Scientist: The target is a bacterial ABM domain-containing protein, possibly just one domain of it, and the binder is a nanobody.

Target sequence: MFTVIYEFEVKEGREPAFREAWLALTRLIYWQAGSLGSRLHHTNTPGLMLGYAQWPSREHWRQAGTLNGPDTARARQRMGDCLLGSRVLHELDVAEDFLQSRAFAGGEMK

Starting nanobody: QVQLQESGGGLVQPGGSLRLSCAASGTISGLIQLGWYRQAPGKERELVASISYAGGTSYAESVEGRFTISRDNVKNTLYLQMNSLKPEDTAMYYCRDEFGSSWGQGTQVTVSS

Co-folded model of the target and the binder:
Amino acid sequence: MFTVIYEFEVKEGREPAFREAWLALTRLIYWQAGSLGSRLHHTNTPGLMLGYAQWPSREHWRQAGTLNGPDTARARQRMGDCLLGSRVLHELDVAEDFLQSRAFAGGEMK
Amino acid sequence: QVQLQESGGGLVQPGGSLRLSCAASGTISGLIQLGWYRQAPGKERELVASISYAGGTSYAESVEGRFTISRDNVKNTLYLQMNSLKPEDTAMYYCRDEFGSSWGQGTQVTVSS
């Protein structure tokens, strides 16, 4: 599993519009480029948000950059209009995976 | 904030070639998506080509097979190689950080006999 970490510097007052555009683009990427999903995070720095995206491979991620339909272009433009800047922080490969969606029930870790 | 400056435009005959450059005042190496746009007189700006951080490219149908976008993160430069130019390619060309607010000033490309 391949993971990308993004950083977004959101213009003051534009966070709701940014989140809406991000969701629109993320749904298109999921359906058209086969991402494993993503999560957008608030950080402890005002205006700074962080994206976490999972991919089956780096090649799937590269293919997402080739999407050019009108809905994709519109979503990218709407995101860009809300941003002062953005960048890729990290490209990651899983070394160890101990994530789960629920806490362990007692006695399950053997 | 990255500031962008286009160059390489000019007058060329149909079938000719030009290479546009977009120099950045900051680094482009981390930027998620970069693009070239063009605006012909009386028309809206249109996306011509884009390139992602990972190297994924896309092109407008009207230029596919003739134009090539590339980025050089060492030289901090975005390029557009334009081959087999047609009169319809005449426009002001702009580079842009697609996930930011930065635009270039533009460079004029004129294709005429």

Where is the site?

Colleague: It spans target strands carrying Tyr6, Phe8 and Ser86 to Val88, and helices carrying Trp61, Arg62 and Arg76. Numbering is sequential along each chain, with no antibody scheme. All structures and binding outcomes here are computed, not measured. Each candidate is compared with the reference, the best design so far.

Scientist: Is binding tighter or looser after changing the binder's phenylalanine 99 to isoleucine?

Colleague: Much looser, by prediction. In CDR3, Phe99 rests against target Leu25, Arg76 and Met79, with a backbone hydrogen bond to Ser86. Isoleucine yields no reliable pose, perhaps because its shorter, branched side chain cannot replace the ring.

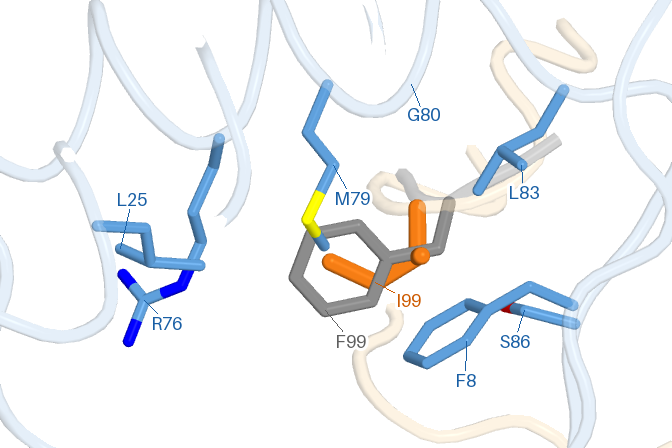
Phenylalanine 99 to isoleucine near Leu25, Arg76 and Met79, with the old side chain gray, the new one orange and target residues blue. These views use one predicted model apiece and draw its polar contacts as dashes; the description keeps to bonds found in a majority of the models.

Scientist: Would serine 52 to arginine make the binder worse or better?

Colleague: Far worse, the prediction says. Ser52, in CDR2, grazes target Arg62 and Gly65. With arginine the complex cannot be placed confidently; there may be too little room.

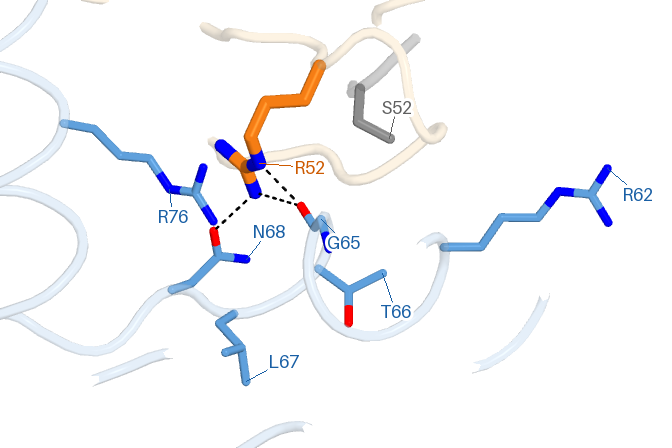
Serine 52 to arginine, with target Arg62, Gly65 and Arg76.

Scientist: Does serine 58 to aspartate weaken the hold?

Colleague: Yes, the predicted hold drops sharply. Ser58, also in CDR2, lies against target Asn68. Aspartate leaves the pose uncertain, possibly because it puts a charge against a neutral partner.

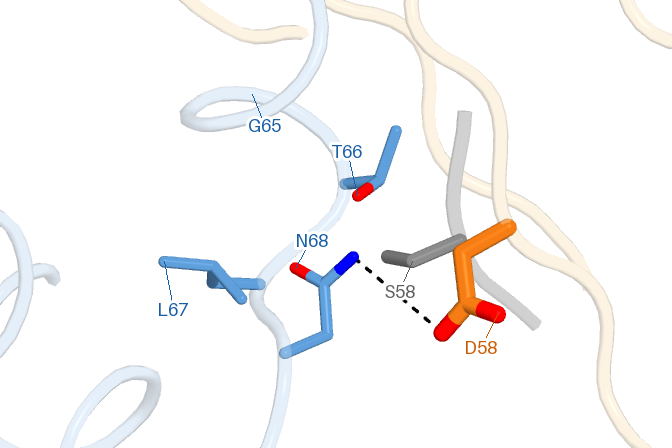
Serine 58 to aspartate, beside target Leu67 and Asn68.

Scientist: Does serine 101 to aspartate leave binding intact?

Colleague: No, it impairs predicted binding. Ser101, in CDR3, brushes target Lys11, Gly80, Leu83 and Leu84. Aspartate forms a salt bridge with Lys11 but also approaches the target's Asp81, and that repulsion may outweigh the gain.

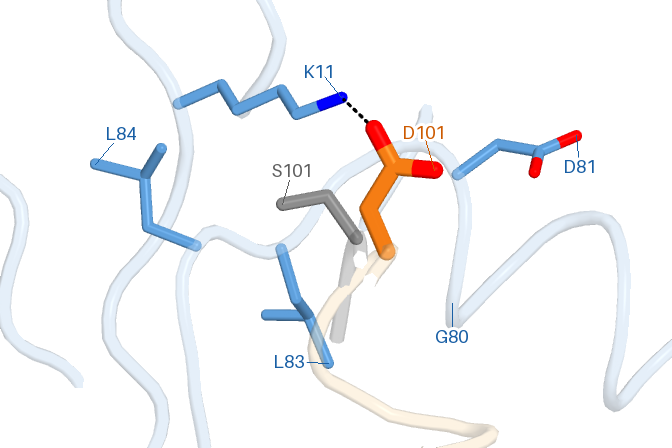
Serine 101 to aspartate, with target Lys11 and Asp81.

Scientist: How does tyrosine 53 to tryptophan rank against the reference?

Colleague: Far below it in predicted binding. CDR2's Tyr53 nestles against target Trp61, Val88 and Glu91. Tryptophan gives no dependable pose, suggesting that the larger ring fits poorly.

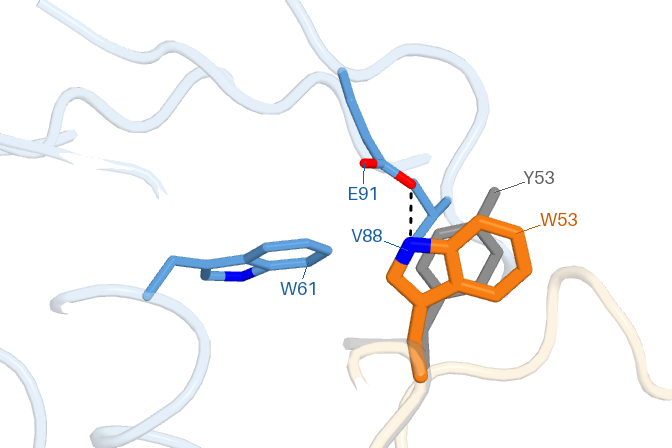
Tyrosine 53 to tryptophan, among target Trp61, Val88 and Glu91.

Scientist: Tighter or looser after glycine 56 to lysine?

Colleague: Much looser, as modelled. Gly56, in CDR2, skims target Arg62, Gly65 and Thr66. Lysine produces no convincing complex, perhaps because a long side chain crowds that helix.

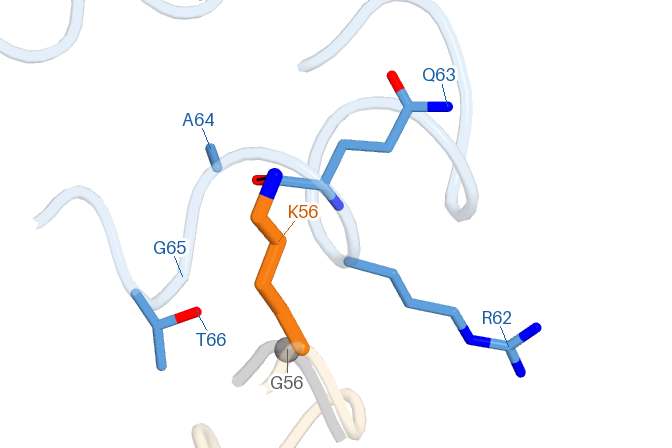
Glycine 56 to lysine, beside target Arg62 through Thr66.

Scientist: Would glycine 56 to alanine be worse or better?

Colleague: Worse, by prediction, though less so than lysine. Alanine turns light touches into packing on target Arg62 and Gly65, but the binder's Ile32 loses target Phe8. Even a methyl group may shift the fit.

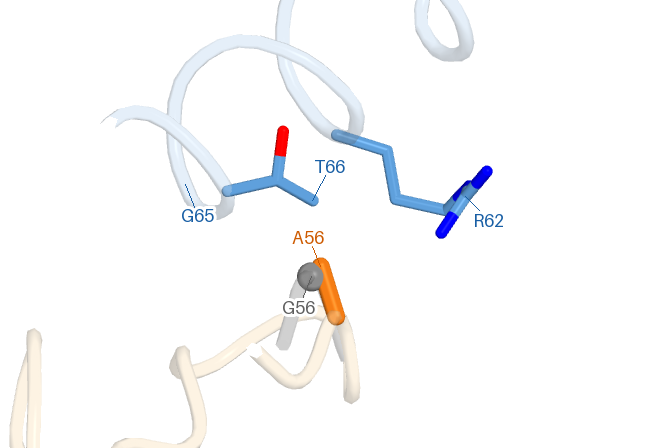
Glycine 56 to alanine, with target Arg62, Gly65 and Thr66.

Scientist: Does serine 50 to glutamate reduce the hold?

Colleague: Yes, the computed hold is greatly reduced. Ser50, in CDR2, has no consistent contact with the target, and the glutamate candidate has no trustworthy pose, so contacts don't explain this result.

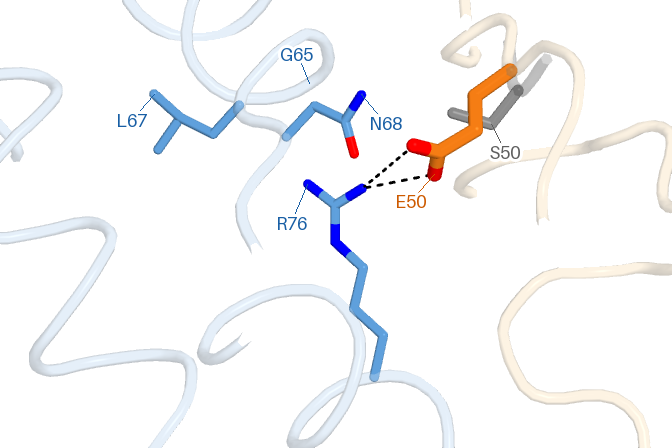
Serine 50 to glutamate, with target Asn68 and Arg76.

Scientist: Is binding preserved with phenylalanine 99 to lysine?

Colleague: No, it is predicted to suffer badly. The ring that meets target Leu25, Arg76 and Met79 is gone, and no clear pose emerges. A flexible, charged chain probably suits this largely greasy patch poorly.

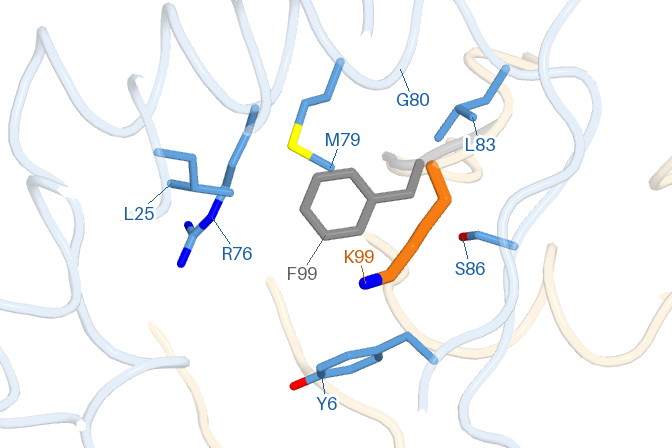
Phenylalanine 99 to lysine, laid onto the earlier design's pose, near target Leu25, Arg76 and Met79.

Scientist: Where does isoleucine 32 to tryptophan rank?

Colleague: Far below the reference, by prediction. Ile32, in CDR1, fits against Tyr6, Phe8, Ser86 and Arg87 on the target's strands. Tryptophan leaves the placement unresolved; it is hydrophobic too, but presumably too bulky.

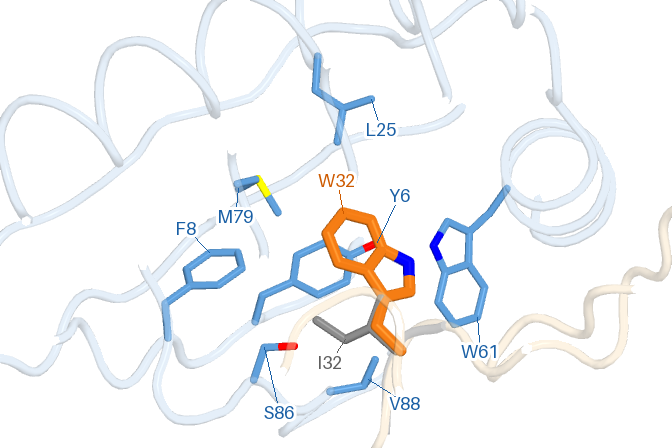
Isoleucine 32 to tryptophan, with target Tyr6, Phe8 and Ser86.

Scientist: Is binding tighter or looser with serine 52 to leucine?

Colleague: Predicted to be much looser. Serine's light contact with target Arg62 and Gly65 again gives way to an uncertain pose. Leucine is neutral, so size is the likelier problem it shares with arginine.

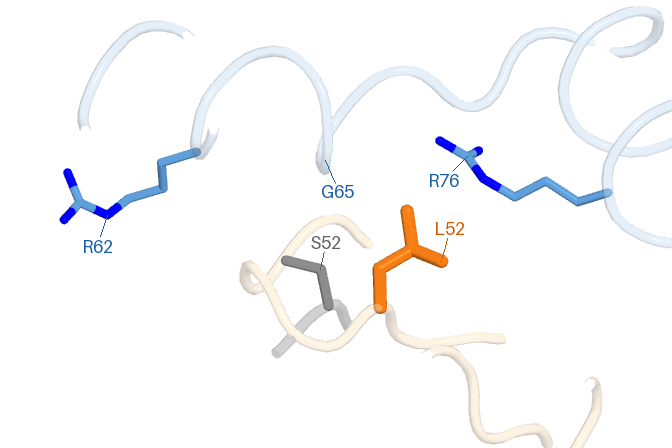
Serine 52 to leucine, near target Arg62, Gly65 and Arg76.

Scientist: Would threonine 57 to alanine make things worse or better?

Colleague: Better, according to the prediction, and this candidate becomes the reference. Both residues at this CDR2 position only graze target Gly65 and Thr66, so the contacts offer no explanation.

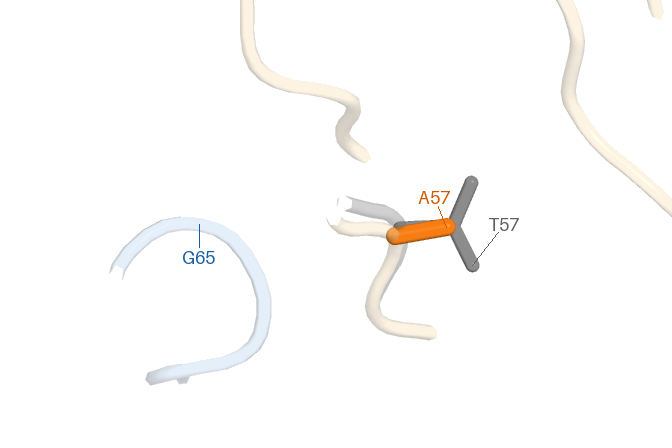
Threonine 57 to alanine, beside target Gly65.

Scientist: With Ala57 kept, does glycine 55 to tyrosine weaken the hold?

Colleague: Yes, the modelled hold is far weaker. Gly55, in CDR2, just reaches target Arg62. Tyrosine gives no credible pose; the loop may need glycine's flexibility or small size.

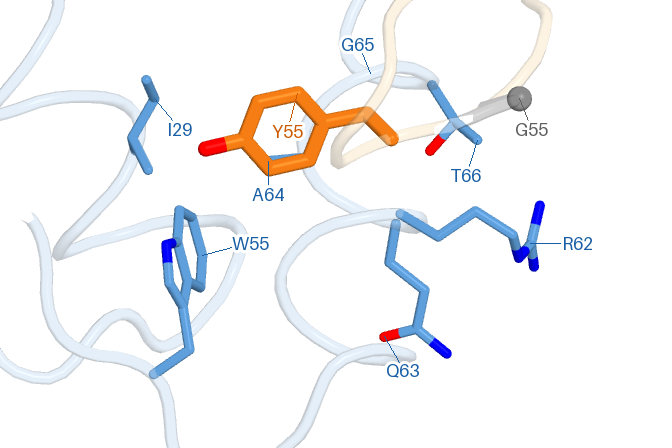
Glycine 55 to tyrosine, laid onto the earlier design's pose, near target Arg62 through Thr66.

Scientist: Does isoleucine 32 to glutamate leave binding intact?

Colleague: No, predicted binding is severely impaired. Glutamate keeps target Tyr6 and Ser86 and adds hydrogen bonds to Ser86, but loses Phe8 and Arg87. The binder's Phe99 trades its backbone hydrogen bond to Ser86 for packing. Polar bonds apparently cannot replace isoleucine's close hydrophobic fit.

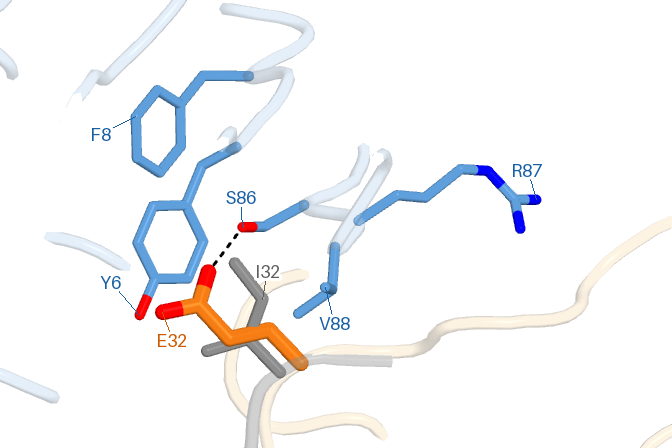
Isoleucine 32 to glutamate, with target Tyr6, Phe8, Ser86 and Arg87.

Scientist: How does phenylalanine 99 to threonine compare with the reference?

Colleague: It falls far below in predicted binding. In this reference, Phe99 contacts target Arg76, Met79 and Leu83 and bonds to Ser86. Threonine, like isoleucine and lysine, gives no reliable pose, which points to a need for the broad ring.

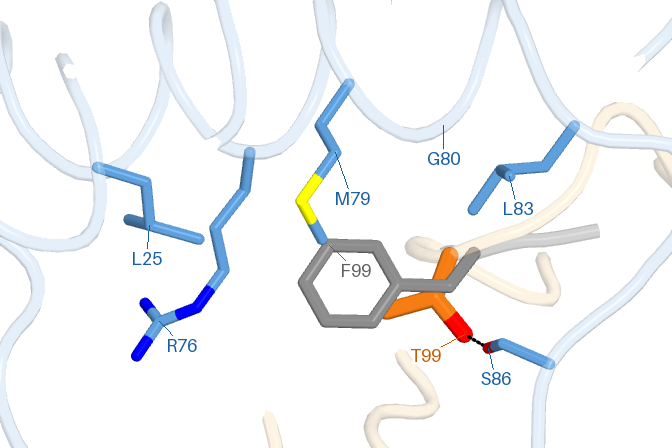
Phenylalanine 99 to threonine, among target Arg76, Met79, Leu83 and Ser86.

Scientist: Tighter or looser after serine 101 to lysine?

Colleague: Much looser, as computed. Ser101 now hydrogen-bonds to the backbone of target Gly80 and Leu83; lysine instead lies against Asp81. The binder's Gln33 gains target Arg76 and Phe99 gains Leu25, but Phe99 loses its backbone bond to Ser86. Since either charge hurts, a small neutral residue seems preferable.

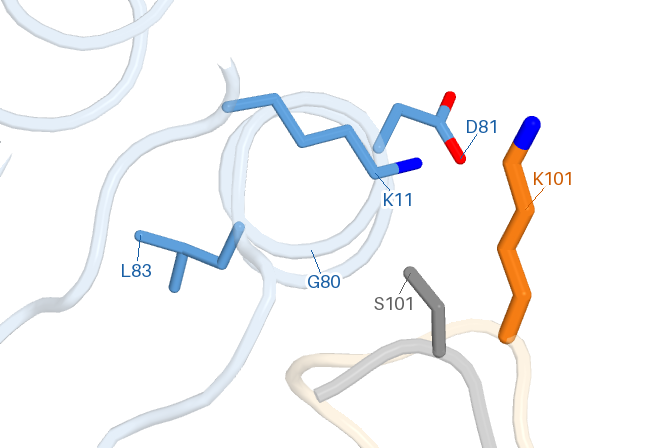
Serine 101 to lysine, with target Gly80, Asp81 and Leu83.

Scientist: Would glycine 56 to arginine bind worse or better?

Colleague: Far worse, by prediction. Glycine's faint contacts with target Arg62, Gly65 and Thr66 give way to an unresolved pose. Taken with lysine and alanine, this suggests there is little room for any side chain.

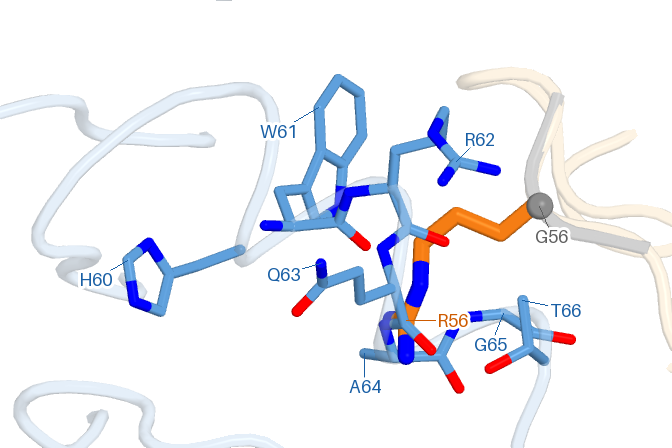
Glycine 56 to arginine, laid onto the earlier design's pose, beside target Arg62, Gly65 and Thr66.

Scientist: Does glutamine 33 to phenylalanine reduce the hold?

Colleague: No, the predicted hold becomes firmer, and the change is kept. In the reference, CDR1's Gln33 only brushes target Gly65 and Arg76, whereas phenylalanine packs against both. The binder also gains a hydrogen bond from Ser50 and a salt bridge from Glu98, both to Arg76, while Phe99 bonds backbone to backbone with Ser86. The ring may steady Arg76 for those partners.

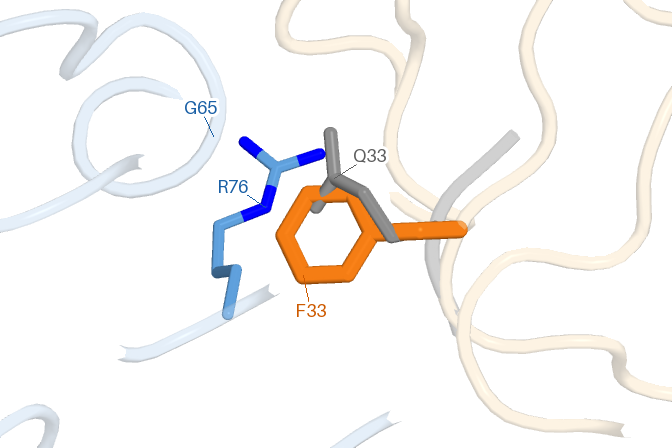
Glutamine 33 to phenylalanine, with target Gly65 and Arg76.

Scientist: Which design is best overall?

Colleague: The one combining threonine 57 to alanine with glutamine 33 to phenylalanine. It is predicted to bind far better than the start, with a confidently modelled interface.

Final nanobody: QVQLQESGGGLVQPGGSLRLSCAASGTISGLIFLGWYRQAPGKERELVASISYAGGASYAESVEGRFTISRDNVKNTLYLQMNSLKPEDTAMYYCRDEFGSSWGQGTQVTVSS

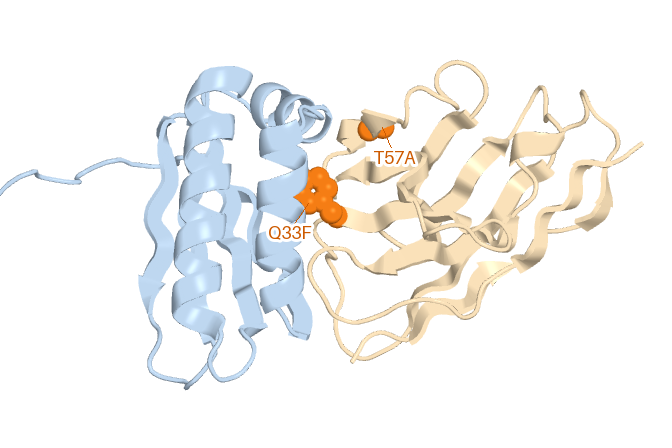
The final complex, with the target pale blue, the binder pale orange and side chains that differ from the start as orange spheres.

Scientist: What does this target want from a binder?

Colleague: The predictions favor a compact hydrophobic residue, Ile32, against the target's Tyr6 and Phe8, and aromatic rings in three places: Phe33 on Gly65 and Arg76, Tyr53 on Trp61 and Val88, and Phe99 on Arg76, Met79 and Leu83. The binder's Gly30 and Phe99 make backbone bonds to target Val88 and Ser86, while its Ser50 and Glu98 give Arg76 polar partners.

Elsewhere on the binder, they favor small residues: serine at 52, 58 and 101, glycine at 55 and 56, and alanine at 57. They argue against extra bulk at 32, 52, 53, 55 and 56, against losing the ring at 99, and against acidic residues at 32, 50 and 58 or either charge at 101, even when a new hydrogen bond or salt bridge forms.